# Fitting a nanobody to a stress-response A/B barrel protein

The target is a stress-response A/B barrel domain-containing protein from the DPANN group of archaea, possibly a single domain of it. The binding site spans a helical stretch and the neighbouring strands.

Target sequence: MYIHIALFKWKQNVTTAQIKKTLQSIKKLKTKIKGVTSIYCGKNVHKMAKGFTHGAVIIAENKSALTSYRKHVDHIQIAETVIATTKDGLGFDFEDSQI

Starting nanobody: QVQLVESVGGLVQPGDSLRLSCAASGPLSSPYNMAWFRQVPGKEREFVSHISRKGYTKYADSVEGRFTISRDSAKRTVYLQMNTLAPEDTAAYYCAASEPGKFFFSRDDEDDSWGQGTLVTVSS

Folding the sequences together gives this model.
Amino acid sequence: MYIHIALFKWKQNVTTAQIKKTLQSIKKLKTKIKGVTSIYCGKNVHKMAKGFTHGAVIIAENKSALTSYRKHVDHIQIAETVIATTKDGLGFDFEDSQI
Amino acid sequence: QVQLVESVGGLVQPGDSLRLSCAASGPLSSPYNMAWFRQVPGKEREFVSHISRKGYTKYADSVEGRFTISRDSAKRTVYLQMNTLAPEDTAAYYCAASEPGKFFFSRDDEDDSWGQGTLVTVSS
């Protein structure tokens, strides 16, 4: 099971409505990508966020499903919006494993 | 496999301008997202600028208004125009490329392509 985490730091002039639209578009990809089992998006409620106000978590059966997620035409369009509206961000992928 | 080659950097004075280029070669069926990073010895590699495949740009706060990222799609080259250089801009500069669906470059992502780096020194 592969997990992708994205954290978003938005540009100063980006509205709550723009943020919600972007996160909703990411969430809709769950039904479009075979092997993506869950997508969660939300606002960070932790005080020590370092300006990362929102996150997305994508849960996939395998690495191939995450590759399909990133290469999907709708995801590529969302990436243009994310690049235009974010000041910074962090992607973090891991396989669910015994630690 | 995309290969990235940065131009030769240089030694310049404070207030000078310098233009870096990064030529991409290899099997490109579509434009990549392209970026510049920099690294001061003993510090982590830091983001400088990003240009999306459609031409949207983004800059780190420390360079916004002074640096401009651009590209020449006919030559598959990305440029970094660095104006009003200061000693704190002294670093090794790295070009990077990623697939169009990627939101963020990672400093340690093996799936991204990186140049070998080029040194820019601004006298103090």
């Amino acid at each position: 099971m592969y997990i992708h985490i994205a954290l978003f730091k938005w540009k100063q002039n980006v509205t709550t409505a723009q943020i919600k639209k972007t996160l909703q578009s990411i969430k809709k990809l769950k039904t479009k990508i075979k092997g993506v089992t869950s997508i969660y998006c939300g606002k960070n409620v932790h005080k020590m966020a370092k300006g990362f106000t929102h996150g997305a978590v994508i849960i996939a059966e395998n690495k191939s499903a995450l590759t399909s997620y990133r290469k999907h035409v709708d995801h590529i369009q969302i990436a243009e919006t994310v690049i235009a509206t974010t000041k910074d961000g962090l992607g973090f992928d891991f396989e669910d494993s015994q630690i | 496999q995309v290969q990235l080659v940065e131009s030769v950097g240089g030694l310049v004075q404070p207030g000078d301008s310098l233009r870096l280029s990064c030529a991409a070669s290899g099997p490109l069926s579509s434009p990549y997202n392209m970026a510049w990073f920099r690294q001061v010895p003993g510090k982590e590699r830091e983001f400088v600028s990003h240009i999306s495949r459609k031409g949207y740009t983004k800059y780190a706060d420390s360079v916004e208004g002074r640096f401009t990222i651009s590209r020449d799609s006919a030559k598959r080259t990305v440029y970094l125009q660095m104006n009003t250089l200061a000693p704190e801009d002294t670093a090794a500069y790295y070009c990077a490329a990623s697939e169009p669906g990627k939101f963020f470059f990672s400093r340690d992502d093996e799936d991204d392509s990186w140049g070998q780096g080029t040194l820019v020194t601004v006298s103090s």

Numbering is sequential along each chain, not by an antibody scheme. All structures here are predicted, and the binding outcomes are computed from them rather than measured. Each step alters the reference, meaning the best design so far, and a change carries forward only where stated.

## The CDR3 loop

Step 1. What does F104Y do, given that binder Phe104 rests against target Phe8, Val82, Gly89 and Leu90?

Prediction: Computed binding goes down. Tyr104 only grazes target Gly91, and binder Phe103 loses touch with target Ile26. The added hydroxyl probably fits poorly in this largely nonpolar patch.

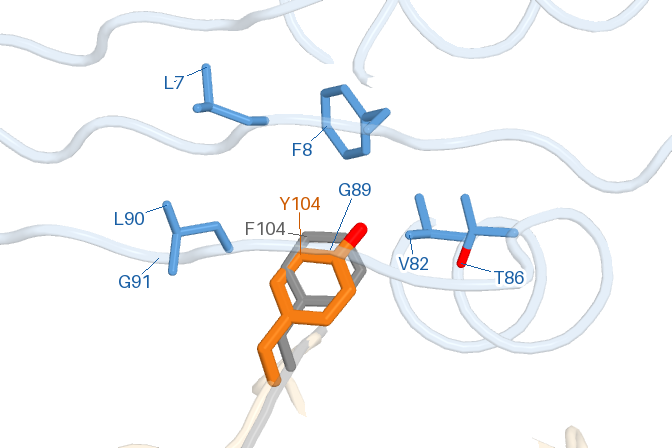
F104Y near target Phe8, Val82 and Leu90, with the old side chain gray, the new one orange and target residues blue. In every panel, a dashed line is a polar contact in that particular model; only those that persist from model to model count as bonds in the text.

Step 2. Binder Gly101 hydrogen-bonds through its backbone to target His75. How does G101S fare?

Prediction: It comes out behind in the prediction, with no reliable binding pose. The loop may need glycine's small size or unusual backbone freedom.

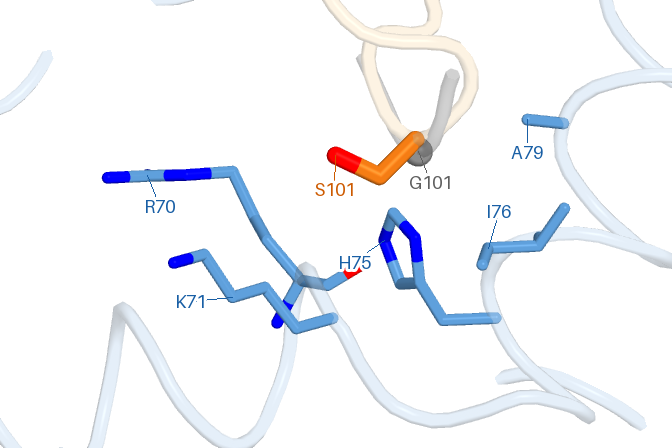
G101S beside target His75, Ile76 and Ala79.

## Along the helix and its edges

Step 3. What follows from K54R, where binder Lys54 hydrogen-bonds to target Gln77, lies against Glu80 and bonds to it through the binder backbone?

Prediction: Predicted affinity is about the same. Arg54 still leans on target Glu80 but drops the hydrogen bonds, suggesting they are dispensable.

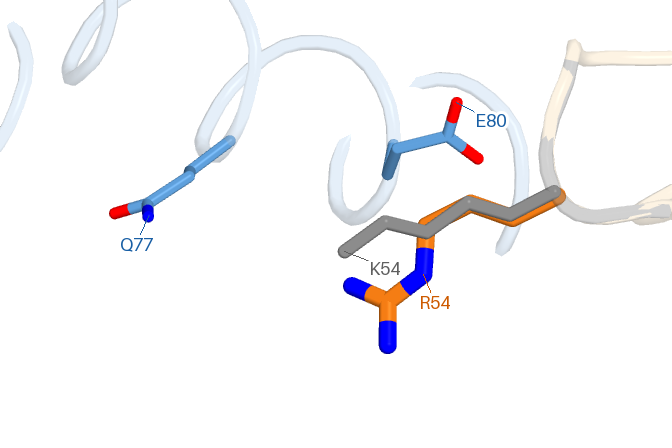
K54R with target Gln77 and Glu80.

Step 4. Binder Asn33, in CDR1, only brushes target Glu80 and Ile83. Does N33R make a difference?

Prediction: The change is predicted to be tolerated. Arg33 settles against target Ile83 and binder Arg53 gains a backbone hydrogen bond to target Glu80, while binder Asp61 loses its salt bridge to target Lys87. These effects may cancel.

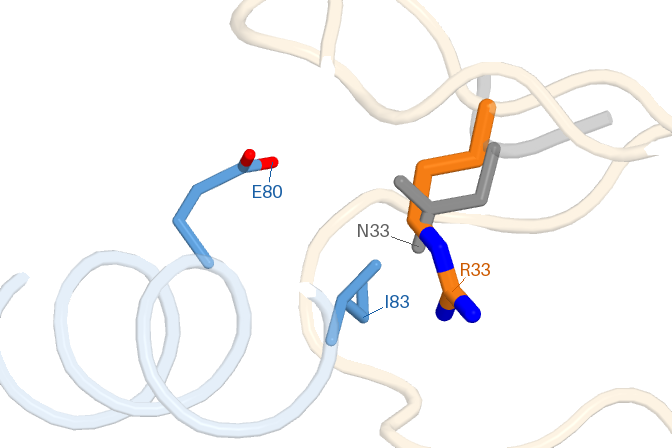
N33R with target Glu80 and Ile83.

Step 5. What about R53I+P100W+F103Y? Binder Arg53 forms a salt bridge with target Glu80, binder Pro100 skims Ile76 and Ala79, and binder Phe103 nestles among Phe8, Ile26, His75, Ile78, Ala79 and Val82.

Prediction: Computed binding holds roughly level. Ile53 makes a backbone hydrogen bond to target Glu80, and Trp100 meets target Lys71. Tyr103 keeps most of its target neighbours, trading Ile26 for Ala6 and hydrogen-bonding to His75. Individual gains and costs could be masking each other.

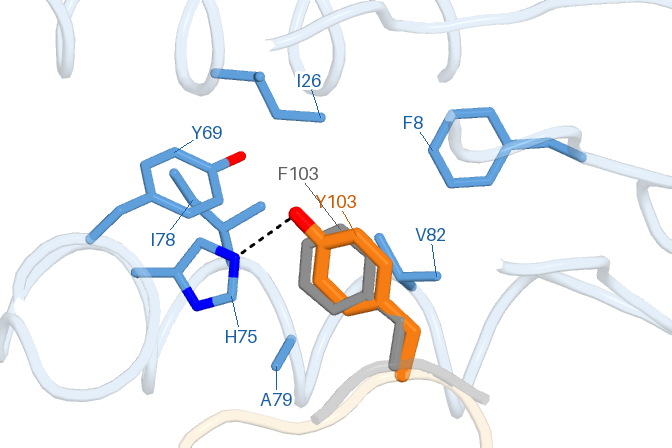
F103Y among target Phe8, Ile26, His75 and Val82.

Step 6. Binder Thr57 sits at the edge of contact with target loop residue Lys11. What does T57N bring?

Prediction: Predicted affinity is essentially unchanged. Asn57 hydrogen-bonds to target Lys11 through its own backbone, a peripheral link that seems to add little.

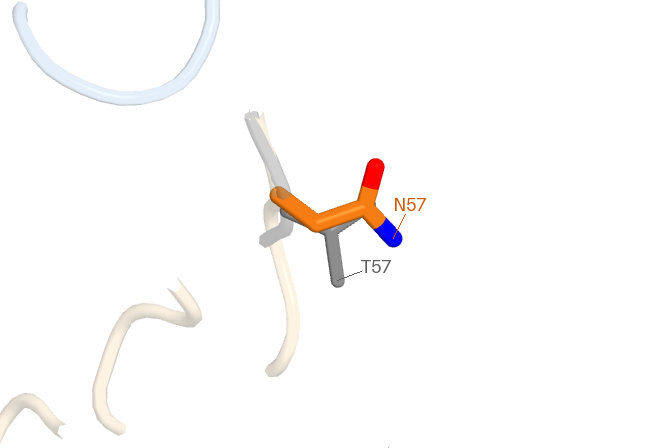
T57N, with no target residue near enough to draw.

## CDR3 and CDR2, from helix to strands

Step 7. How does G101L compare with the glycine, whose backbone bonds to target His75?

Prediction: Predicted affinity is lower, and the complex has no dependable pose. Since polar serine and greasy leucine both fall behind, the likely problem is having a side chain at all.

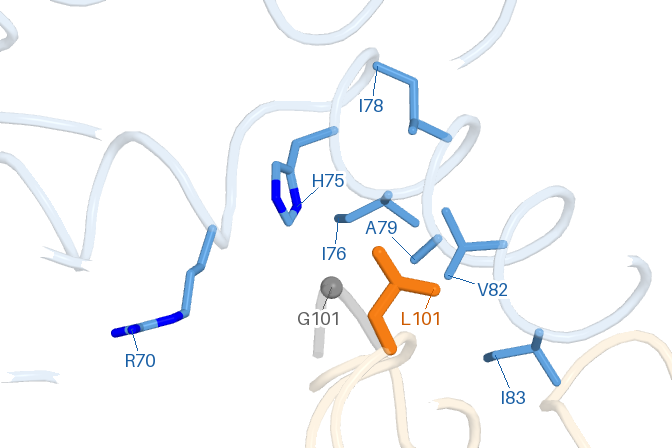
G101L laid onto the earlier design's pose, near target His75, Ala79 and Val82.

Step 8. What happens with S52P+K58P+F103P? Binder Ser52 and Lys58 both touch target Ile83 and hydrogen-bond to Glu80 and Thr86, respectively. Binder Lys58 also meets target Lys87, while binder Phe103 sits between target Phe8 and the helix.

Prediction: Computed binding goes down sharply, and no trustworthy pose emerges. Proline restricts the backbone and removes the original side-chain interactions, but no single change can be blamed.

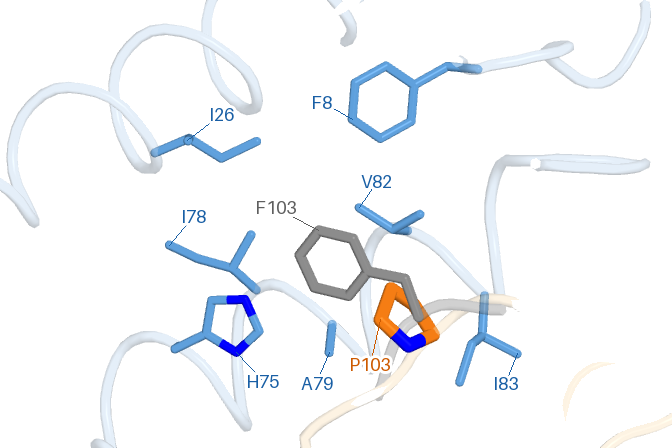
F103P with target Phe8, Ile26, Ile78 and Val82.

Step 9. How does S52Y+K58I+F104Q fare? It replaces the binder's hydrogen-bond partners for target Glu80 and Thr86, along with the ring against target Phe8, Val82, Gly89 and Leu90.

Prediction: Predicted affinity falls steeply. The binder cannot be placed with confidence, so contacts offer no explanation. Crowding at position 52, lost hydrogen bonds and the missing ring are all plausible causes.

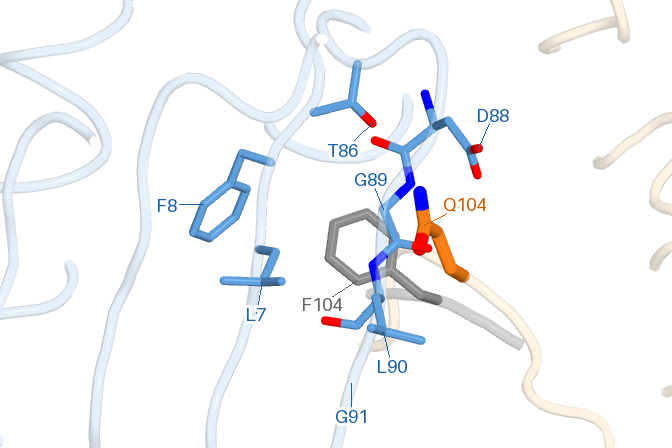
F104Q laid onto the earlier design's pose, near target Phe8, Gly89 and Leu90.

Step 10. What does F104W do at the patch where binder Phe104 meets target Phe8, Val82, Gly89 and Leu90?

Prediction: Predicted affinity rises, and this design becomes the reference. Trp104 keeps those contacts, reaches target Ala6 and Asp88, and hydrogen-bonds to Thr86. Its broader ring probably fills the patch better, with an NH placed to find a partner that tyrosine's hydroxyl does not.

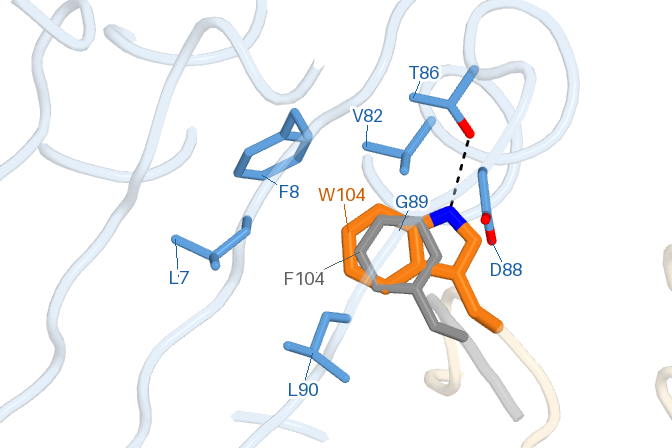
F104W with target Phe8, Val82, Thr86 and Asp88.

Step 11. What is the effect of G101D, which puts a charge where the binder backbone bonds to target His75?

Prediction: It comes out far behind in the prediction. Asp101 contacts target Arg70 and forms a salt bridge with Lys71, but the His75 bond disappears, and binder Tyr56 leaves target Glu80. A charge pair apparently cannot replace glycine's close fit.

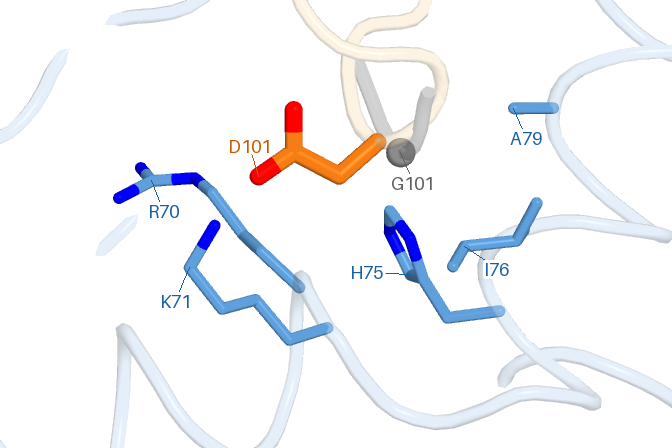
G101D near target Arg70, Lys71 and His75.

Step 12. What comes of N33T+K54L+W104F? Binder Asn33 lightly touches target Glu80 and Ile83, binder Lys54 bonds to Gln77 and Glu80, and binder Trp104 covers the strand patch and bonds to Thr86.

Prediction: The combination is predicted to be damaging. Thr33 remains marginal, Leu54 loses target Gln77, and Phe104 loses target Ala6 and Thr86, although binder Glu99 gains a salt bridge to target Lys71. Step 10 suggests that removing tryptophan contributes.

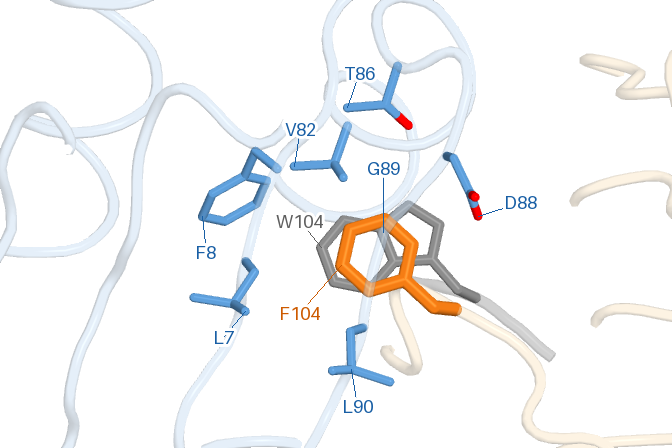
W104F with target Phe8, Val82 and Thr86.

Step 13. With binder Trp104 present, how does G101L fare at the backbone contact with target His75?

Prediction: Predicted affinity is much lower. The pose shifts, putting Leu101 against target Ala79, Val82 and Ile83, and binder Phe105 against Gly89 and Leu90. Binder His50, Lys58 and Asp61 lose their links to target Ile83, Thr86 and Lys87. Making room for leucine seems to disrupt distant contacts.

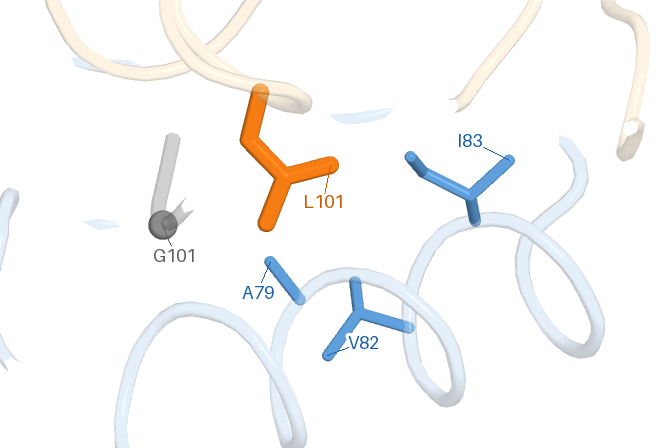
G101L with the old binder laid onto the new pose, near target Ala79, Val82 and Ile83.

## CDR2 and the end of the helix

Step 14. Binder Lys58 hydrogen-bonds to target Thr86. What does K58R do?

Prediction: Computed binding goes up substantially, making this the reference. Arg58 bonds instead to the backbone of target Lys87. Binder Thr57 gains a backbone hydrogen bond to target Lys11, while binder Phe103 loses target Ile26. The charge is unchanged, so arginine's reach and hydrogen-bonding geometry may matter, though the contacts do not fully explain so large a gain.

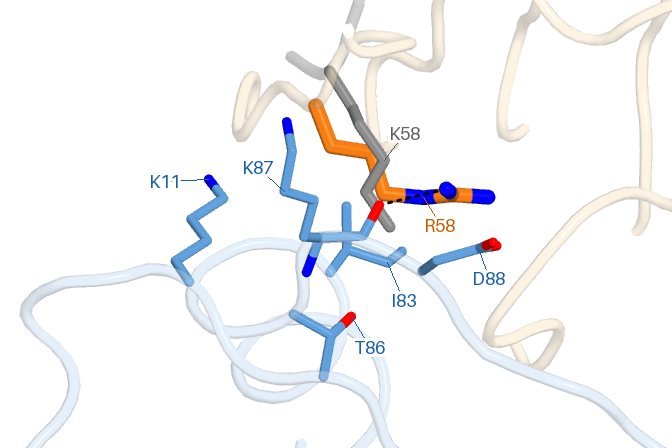
K58R near target Lys11, Thr86 and Lys87.

Step 15. How does S52D+Y59L+W104F compare? Binder Ser52 bonds to target Glu80 and touches Ile83, the backbone of binder Tyr59 bonds to Lys87, and binder Trp104 spans the strand patch and Thr86.

Prediction: Predicted affinity falls a long way. Asp52 keeps target Ile83 but loses the Glu80 bond, Leu59 hardly reaches target Lys87, and Phe104 gives up target Ala6 and Thr86. Binder Arg58 also moves its bond to Thr86. Repulsion between the new aspartate and target Glu80 may contribute, but is not isolated here.

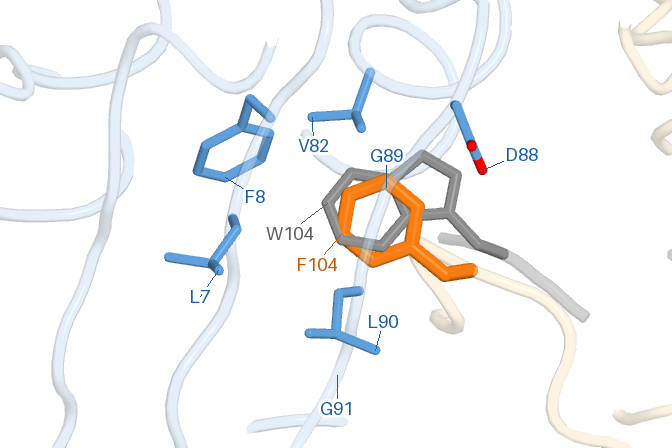
W104F with target Phe8, Val82 and Leu90.

Step 16. What results from N33T+Y56N+S98A? Binder Asn33 grazes target Ile83, binder Tyr56 lies against Glu80 and Ala84, and binder Ser98 has no consistent target contact.

Prediction: This design comes out ahead in the prediction and becomes the reference. Asn56 hydrogen-bonds to target Glu80 and stays against Ala84, while binder Thr33 and Ala98 add no contacts. An amide may suit that glutamate better than a ring does, but the gain belongs to the changes together.

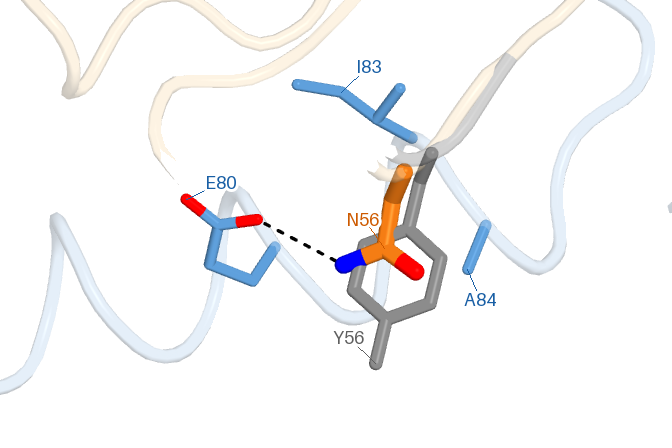
Y56N with target Glu80, Ile83 and Ala84.

## The whole interface

The best design carries N33T+Y56N+K58R+S98A+F104W. Its predicted affinity is far higher than the starting nanobody's, and its interface is modelled with confidence.

Final sequence: QVQLVESVGGLVQPGDSLRLSCAASGPLSSPYTMAWFRQVPGKEREFVSHISRKGNTRYADSVEGRFTISRDSAKRTVYLQMNTLAPEDTAAYYCAAAEPGKFWFSRDDEDDSWGQGTLVTVSS

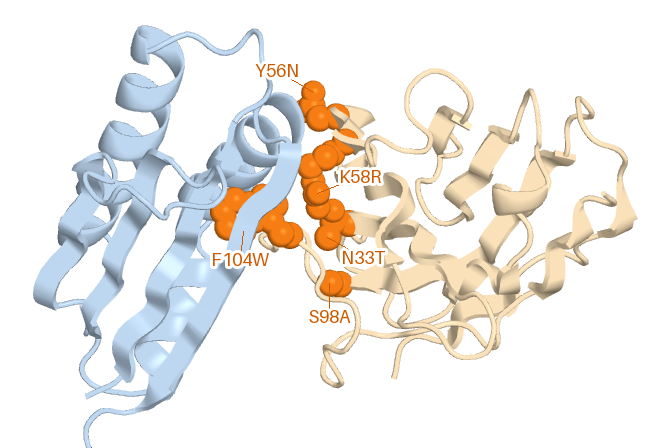
The final complex, with the target pale blue, the binder pale orange and side chains that differ from the start as orange spheres.

In CDR3, the predictions favor aromatic side chains around target Phe8 and Val82. Tryptophan is preferred at binder position 104, where it combines broad packing with a hydrogen bond to target Thr86. Phenylalanine serves at 103, with tyrosine tolerated in one combination. Position 101 does best as glycine, its backbone bonded to target His75.

In CDR2, they favor arginine at 58, reaching the backbone of target Lys87, and hydrogen-bond donors around target Glu80. Binder Ser52 and Asn56 fill that role, although neither position is tested alone. Binder positions 33, 54 and 57 appear more forgiving.

The predictions argue against side chains at 101, tyrosine at 104, and the combinations that introduce several prolines or put bulk or negative charge at 52 while shrinking residue 104. New contacts alone are no guarantee: the favored designs add them while keeping the glycine and the aromatic rings seated.